# Talking Through an Antibody Interface, One Substitution at a Time

Our target is the single-stranded DNA-binding protein from Candidatus Pseudoruminococcus, possibly one domain of it.

Target sequence: MLNKVMLQGRLTDYPELKHTKSNKAVVDFFLAVEENRAVNGERNSNFFRCEAWGSTAEFICKYFEKGQQIIVDGRLSSNTYTDKDNVKRTNIFIVVEGVNFCGAKSSEAQQKEFENSFDTDMDVIS

Starting antibody Fv, heavy chain (H:) and light chain (L:), each numbered sequentially from its first residue: VH: EVQLVESGGGLVKPGGSLRLSCAASGYTISNTGMHWVRQAPGKGLEWIGYINNPDGRIHYNEKFKTRFTISVDKAKNSAYLQMNSLRAEDTAVYYCTRDLFFSPGLDYWGQGTLVTVSS VL: DIQMTQSPSSLSASVGDRVTITCRASEDILNSLAWYQQKPGKVPKLLIYDASTLHTGVPSRFSGTGSGTDYTLTISSLQPEDVATYFCQQSYNIPRTFGQGTKLEIK

Co-folded model of the target and the binder:
Amino acid sequence: MLNKVMLQGRLTDYPELKHTKSNKAVVDFFLAVEENRAVNGERNSNFFRCEAWGSTAEFICKYFEKGQQIIVDGRLSSNTYTDKDNVKRTNIFIVVEGVNFCGAKSSEAQQKEFENSFDTDMDVIS
Amino acid sequence: EVQLVESGGGLVKPGGSLRLSCAASGYTISNTGMHWVRQAPGKGLEWIGYINNPDGRIHYNEKFKTRFTISVDKAKNSAYLQMNSLRAEDTAVYYCTRDLFFSPGLDYWGQGTLVTVSS
Amino acid sequence: DIQMTQSPSSLSASVGDRVTITCRASEDILNSLAWYQQKPGKVPKLLIYDASTLHTGVPSRFSGTGSGTDYTLTISSLQPEDVATYFCQQSYNIPRTFGQGTKLEIK
């Protein structure tokens, strides 16, 4: 089934690498994506929860920081849990599959290292 | 109109405690970062820490982490700095300042509140 | 911690002069640098973020350049109202650190 998301936004916070009990790398972060239209003189942002695993998580934590622009691609995922009031809740989040640099914060060396880590067929928009 | 107003400063003896408040108006702090920065009289700027309100994560300069606590009350649109075990070198003007996620600079600063630690 | 070193510590210049202030980081900060202006008795004001992006409402005579560890704030034609202390700040890593400041005066 087709399930693909592509977004350009800014990290809302410094990414922190964590490890599961099985020592698998993981990072979660919010991506702020500005709306194209200003309202009352200010552009609103939408916030998307993102999750990355393994080498993708390690790459994000090594090369990206709070406020840096990032291009992510991946898939939507969800989980359902029962809260303390016995009500079912659903979280929707992006599982990051690909990462690209954009904007002035990237360096040539970092972009080359990134490209060597991933498939070269991926488009880069900057 | 965006405003940040610090309060709670004053004279305190060494070893004492103060709680600074930062009341925001003209915008909702829930979708921004809120930083605390201090400036000793006639000196430079020193970053204390911040809270990333979308996820509630708090980051500290390690220099202050054992004595200072950052918090927020979203219902009051306010942030707080609890300062304990104060020393003379903590004498400074304390600013709250905001961080918009599309612009990582600190784009709006409150007027500051003076904390004086003296016998 | 990333150390930020500004140069010079102070300077005097004439109205109309081109003024350059430098900021050096102890490690690569990937253009995560802001410049602030603090006029005497006033609060700091954001001038530039992301090393080179001019904040809204800041006069175009201010500009920022640089990359890696070396960054520069330039005032292309100094005006009397530019008397202030200027600070750089890195936002690449925690703690966010400021340069020690550069005091700018008019001759």

Every structure and every outcome here is computed, and no experiment has tested any of them.

## H:p.Tyr50Gly

We begin in CDR-H2. In the starting design, which is our first current lead, H:Tyr50 hydrogen-bonds to target Asp13 and packs against target Tyr14 and Lys66. The substitution replaces that large aromatic side chain with a single hydrogen.

The mutant scores below the current lead, which stays as it is. The model finds no dependable placement for the glycine. Glycine has no side chain with which to hydrogen-bond or pack, so the likely reason is simply the loss of what tyrosine supplies.

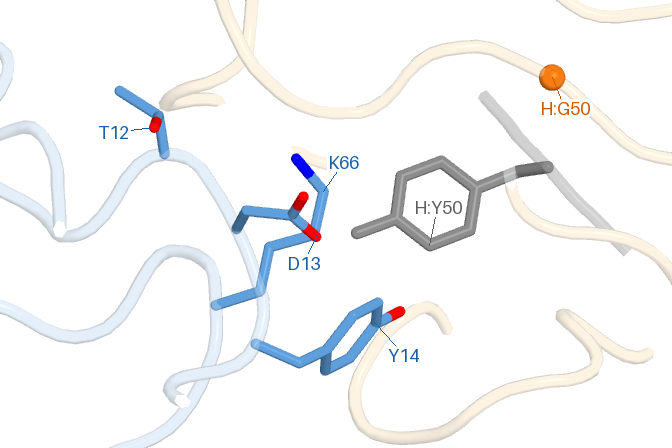
Close-up of H:p.Tyr50Gly, with the old side chain in gray, the new one in orange and target residues Thr12, Asp13, Tyr14 and Lys66 in blue. The close-ups each come from a single predicted structure, whose polar contacts are dashed; the text follows the consensus of the predictions, so the two can differ.

## H:p.Asn52Lys

Two residues along, still in CDR-H2, H:Asn52 packs against target Thr12 and Asp13. The substitution brings in a longer side chain with a positive charge, close to an acidic target residue.

With lysine in place, the modelled interface deteriorates, and the lead is retained. No reliable pose emerges for the new side chain, so a salt bridge to Asp13 cannot be claimed. One inference is that a compact, neutral side chain suits this spot better than a long, charged one, even with an acid nearby.

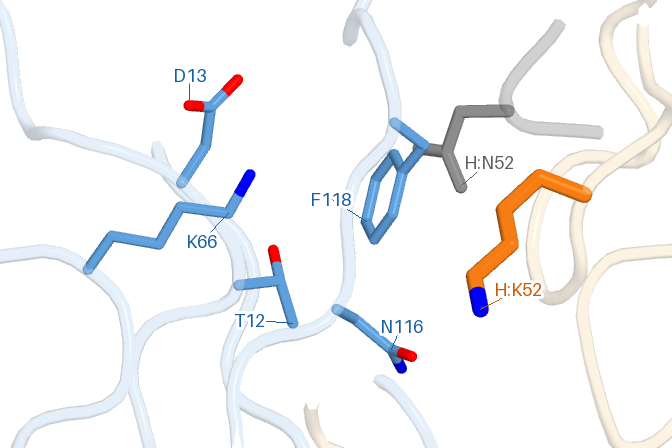
Close-up of H:p.Asn52Lys, with target residues Thr12, Asp13, Lys66, Asn116 and Phe118.

## L:p.Ser91Arg

Now to the light chain. L:Ser91, in CDR-L3, uses its backbone to hydrogen-bond to target Tyr14. Any residue here has a backbone, so the question is whether the contact tolerates a much larger, positively charged side chain.

The substitution is predicted to destabilize the complex, and we keep the lead we had. The arginine has no trustworthy position in the model, and the original hydrogen bond is no longer seen with confidence. Its size probably disturbs a close backbone contact that small serine permits.

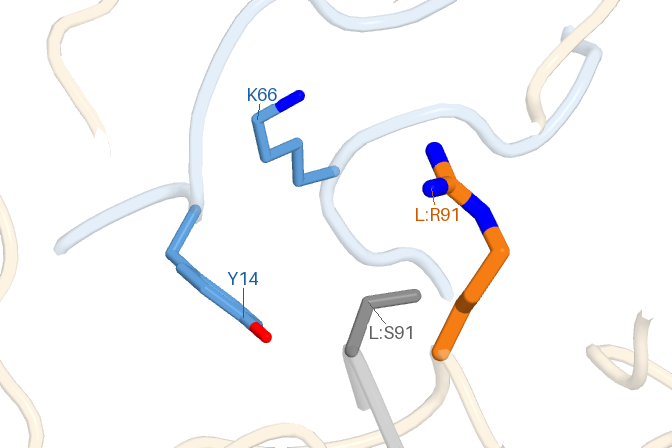
Close-up of L:p.Ser91Arg, with target residues Tyr14 and Lys66.

## L:p.Asn93Asp

Two positions further along the same loop, L:Asn93 makes only marginal contact with target Tyr14. The substitution keeps the side chain about the same size but gives it a negative charge.

The modelled interface is essentially unchanged, and the lead stands. The aspartate makes no lasting contact with the target. Elsewhere, H:Arg57 no longer sits near the like-charged target Lys18, with no visible benefit. A residue that contributes so little can probably change its charge at little cost.

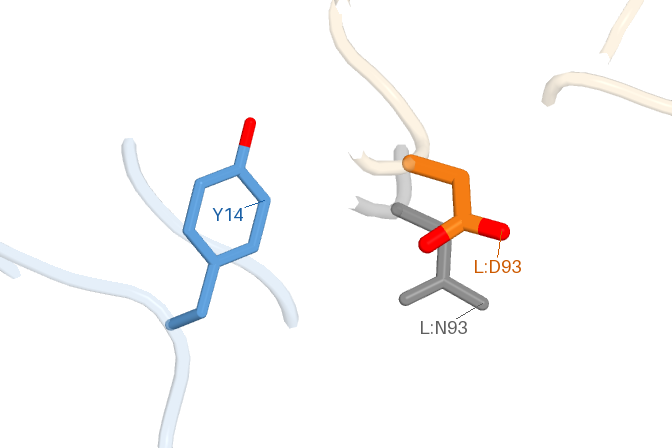
Close-up of L:p.Asn93Asp, with target residue Tyr14.

## H:p.Pro104Phe

In CDR-H3, H:Pro104 lies at the edge of target Arg10, Gly67 and Lys105, touching each only lightly. Phenylalanine offers a larger hydrophobic surface in the same place.

This mutant scores below the current lead and is not carried forward. The phenylalanine cannot be placed with confidence, so there is no clear new packing to describe. The added bulk may be hard to accommodate, and two of the three neighbors are charged rather than greasy.

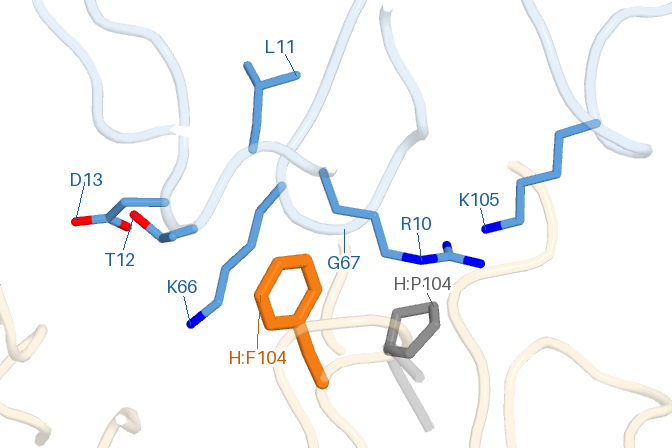
Close-up of H:p.Pro104Phe, with target residues Arg10, Leu11, Thr12, Asp13, Lys66, Gly67 and Lys105.

## H:p.His59Tyr

Back in CDR-H2, H:His59 both hydrogen-bonds to and packs against target Asp13. Tyrosine is also aromatic and can also hydrogen-bond, but it is larger.

The modelled interface deteriorates with tyrosine, and the lead does not change. The new side chain has no well-defined pose, and the histidine's contacts with Asp13 are not recovered with confidence. Since tyrosine keeps some hydrogen-bonding ability, its extra size is a plausible culprit.

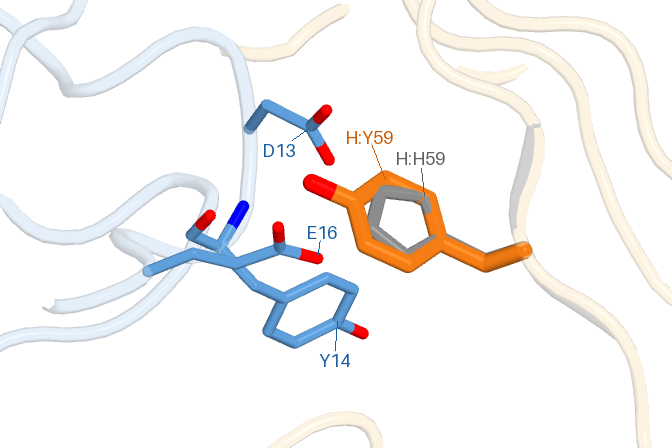
Close-up of H:p.His59Tyr, the mutant laid onto the earlier design's pose, with target residues Asp13, Tyr14 and Glu16.

## H:p.Arg57Tyr

H:Arg57, also in CDR-H2, forms a salt bridge with target Asp28, while lying near target Lys18, which carries the same charge as itself. The substitution removes the positive charge, and with it both the attraction and the repulsion.

The mutant is predicted to destabilize the complex, so arginine remains in the lead. The model gives no firm position for the tyrosine. A neutral side chain cannot form the salt bridge with Asp28, and that loss probably outweighs any relief from Lys18.

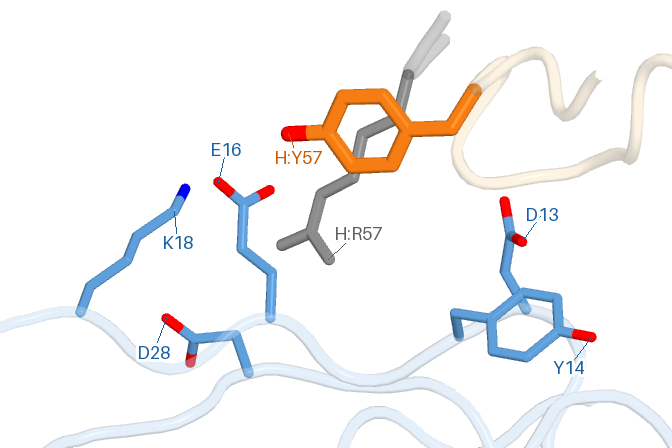
Close-up of H:p.Arg57Tyr, with target residues Asp13, Tyr14, Glu16, Lys18 and Asp28.

## H:p.Pro54Leu with L:p.Ser32Arg

This mutant carries two substitutions. H:Pro54, in CDR-H2, has no lasting contact with the target and becomes leucine. L:Ser32, in CDR-L1, only grazes target Lys105 and becomes arginine.

The pair scores far above the current lead, and both substitutions go forward. H:Leu54 now packs against target Thr12, Phe30 and Phe47, while L:Arg32 merely skims target Gln68. Nearby, the side chain of H:Asn52 hydrogen-bonds to the backbone of Thr12, and H:Arg57 gains a salt bridge with Asp13 and a hydrogen bond to the backbone of Tyr14. H:Asp55 gives up its packing on Phe30. A greasy side chain meeting two phenylalanines is an attractive explanation, but this mutant alone cannot divide the credit.

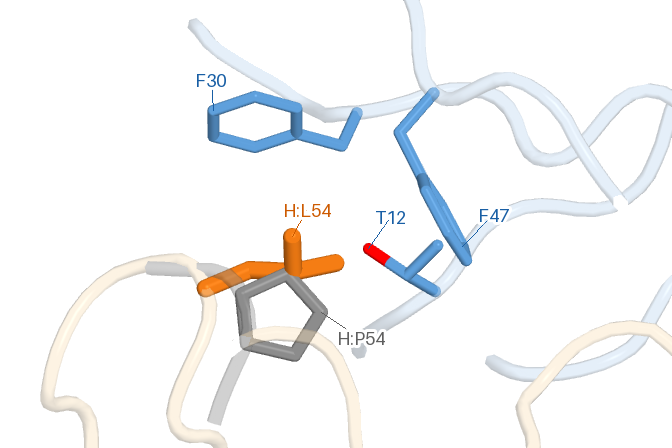
Close-up of H:p.Pro54Leu, with target residues Thr12, Phe30 and Phe47.

## H:p.Phe101Leu

In CDR-H3, H:Phe101 packs against target Thr12 and Phe47. Leucine remains hydrophobic but is smaller and lacks the aromatic ring.

The modelled interface improves, and H:Leu101 joins the lead. Leucine keeps its packing on Thr12 but not on Phe47, and H:Arg57 stops packing on Asp13. In return, H:Asp55 packs on Phe30 again, and H:Ser103 hydrogen-bonds to target Arg43. Perhaps the smaller side chain gives its neighbors room to settle.

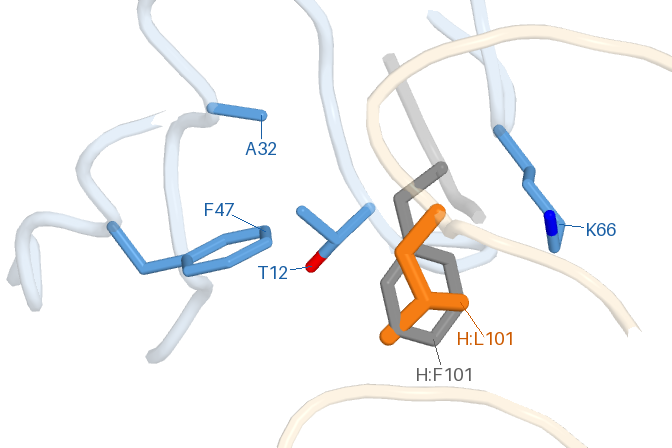
Close-up of H:p.Phe101Leu, with target residues Thr12, Ala32, Phe47 and Lys66.

## H:p.Asp99Tyr with L:p.Arg32Ser

Again two substitutions arrive together. H:Asp99, in CDR-H3, forms a salt bridge with target Lys66 and becomes tyrosine. L:Arg32 lightly touches target Lys66, Gly67 and Gln68, and returns to the serine of the starting design.

The double mutant scores far below the current lead, which keeps both original residues. Neither new side chain has a confident pose. Tyrosine lacks the negative charge needed to pair with Lys66, a likely contributor, though the share due to L:Ser32 remains unknown.

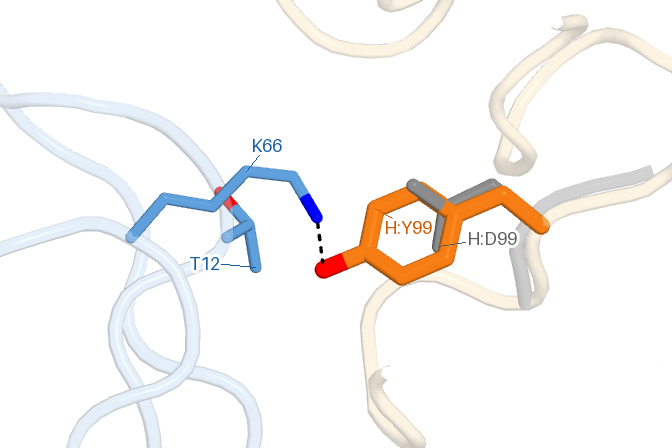
Close-up of H:p.Asp99Tyr, with target residues Thr12 and Lys66.

## H:p.Leu54Ser with H:p.Pro104Trp

H:Leu54 packs against target Thr12, Phe30 and Phe47, and here it becomes the small, polar serine. At the same time H:Pro104, which in the current lead packs on target Arg10, becomes the much larger tryptophan.

The modelled interface deteriorates sharply, and neither substitution is kept. Both new residues lack a reliable placement. Serine is poorly matched to a pair of phenylalanines, and tryptophan may be too bulky for its site, but the two effects cannot be separated here.

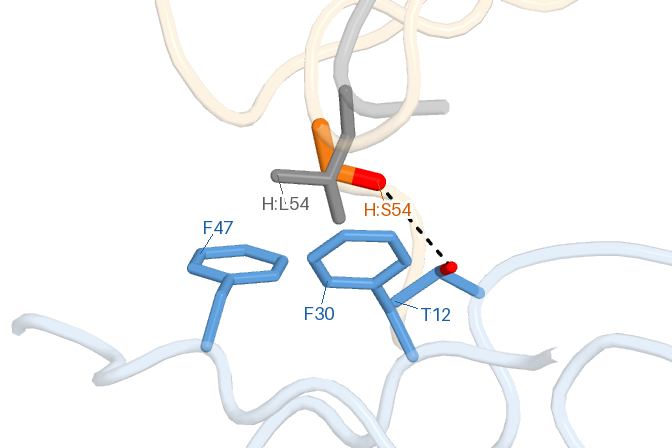
Close-up of H:p.Leu54Ser, with target residues Thr12, Phe30 and Phe47.

## H:p.Leu54Phe

The same position now changes alone. Phenylalanine keeps the hydrophobic character of H:Leu54, which packs on Thr12, Phe30 and Phe47, and adds an aromatic ring.

The substitution is predicted to destabilize the complex strongly, and leucine stays. The new ring still packs on Phe30 and Phe47 but not on Thr12. H:Leu101 picks up packing on Phe47, while H:Asn31 loses its own contact there and H:Ser103 loses its hydrogen bond to Arg43. Greasiness alone is evidently not enough in the model, and the larger ring probably displaces neighboring contacts.

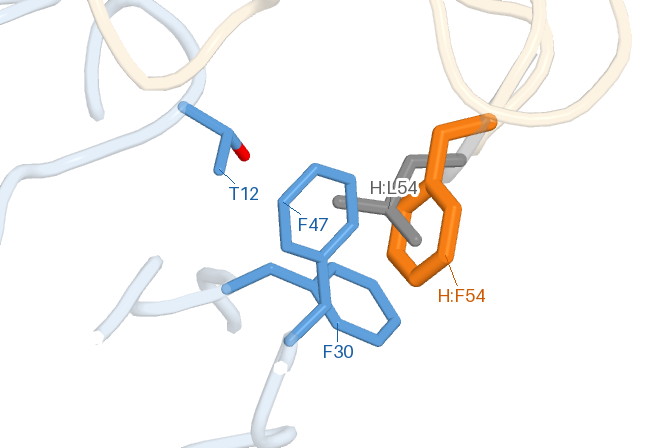
Close-up of H:p.Leu54Phe, with target residues Thr12, Phe30 and Phe47.

## L:p.Leu30Phe

In CDR-L1, L:Leu30 now has only slight contact with target Lys105 and Gln110. Phenylalanine offers a broader hydrophobic surface.

The mutant scores level with the current lead, which is left alone. The phenylalanine does pack on Gln110, yet this brings no predicted gain. A polar partner probably offers little reward for extra greasy surface.

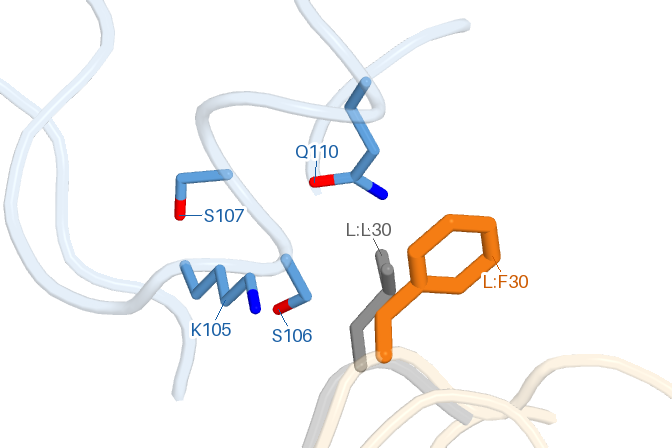
Close-up of L:p.Leu30Phe, with target residues Lys105, Ser106, Ser107 and Gln110.

## H:p.Leu54Gly

We return to H:Leu54 and its packing on Thr12, Phe30 and Phe47, this time removing the side chain altogether.

The mutant scores far below the current lead, and leucine is retained. Glycine just brushes Phe30. H:Leu101 gains packing on Phe47, but H:Phe102 loses its packing on Arg43, and H:Ser103 its hydrogen bond to the same residue. The missing hydrophobic side chain is the likely cause, and the new contact from H:Leu101 does not compensate.

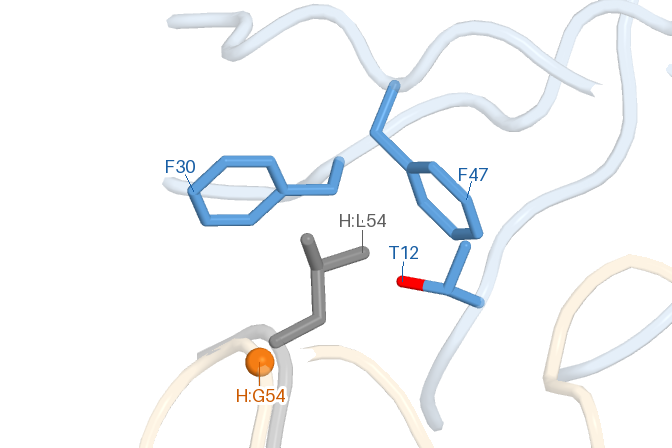
Close-up of H:p.Leu54Gly, with target residues Thr12, Phe30 and Phe47.

## H:p.Gly33Ala

H:Gly33, in CDR-H1, has no lasting contact with the target. Alanine adds just one methyl group.

The modelled interface improves, and the alanine is carried forward. It makes no lasting target contact either. The changes lie elsewhere: H:Tyr50 and H:Arg57 both pack on Asp13, and the side chain of L:Arg32 hydrogen-bonds to the backbone of Gly67. The effect must be indirect. Alanine may make the loop less flexible, but the contacts do not establish that.

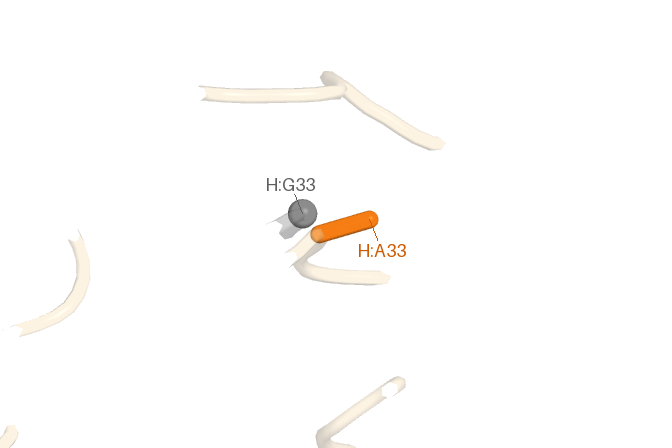
Close-up of H:p.Gly33Ala; no target residue is close enough to be drawn.

## The best design

The last lead is the overall best, predicted to be far better than the start. It carries H:p.Gly33Ala, H:p.Pro54Leu, H:p.Phe101Leu and L:p.Ser32Arg.

Final sequence: VH: EVQLVESGGGLVKPGGSLRLSCAASGYTISNTAMHWVRQAPGKGLEWIGYINNLDGRIHYNEKFKTRFTISVDKAKNSAYLQMNSLRAEDTAVYYCTRDLLFSPGLDYWGQGTLVTVSS VL: DIQMTQSPSSLSASVGDRVTITCRASEDILNRLAWYQQKPGKVPKLLIYDASTLHTGVPSRFSGTGSGTDYTLTISSLQPEDVATYFCQQSYNIPRTFGQGTKLEIK

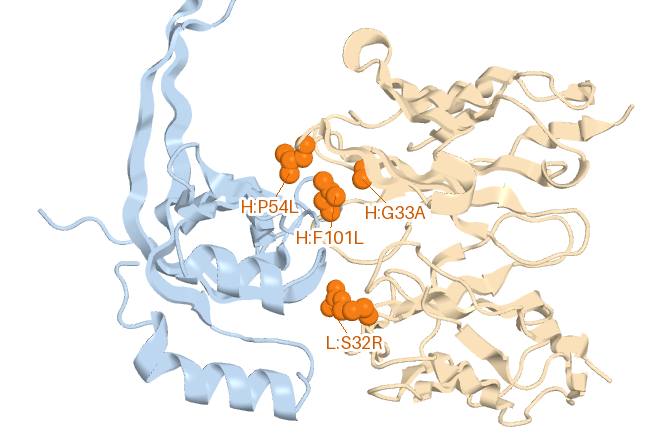
The whole final complex, with the target in pale blue, the binder in pale orange and the side chains that differ from the start as orange spheres.

## What this target wants from a binder

The predictions favor a hydrophobic side chain of the right size at H:54, facing target Thr12, Phe30 and Phe47. Leucine suits it; phenylalanine and glycine, each tried alone, fare far worse. Serine does too, though only alongside a change at H:104. At H:101, leucine is preferred to phenylalanine.

Around target Asp13, the predictions favor keeping H:Tyr50, H:Asn52, H:Arg57 and H:His59, which offer hydrogen bonds, packing or positive charge. The replacements tried there all score lower, including a lysine, so positive charge alone is no recipe.

Target Arg10 and Lys66 call for acids: L:Asp50 pairs with Arg10 and H:Asp99 with Lys66. The first is untested, and the second was changed only together with L:Arg32, whose own value is likewise unproven.

It seems wise to avoid bulk at H:104, where phenylalanine alone scores lower, and at L:91, where arginine does. L:30 and L:93 look tolerant of the single changes tried. Finally, H:33 reminds us that a residue without target contacts can still matter to the prediction.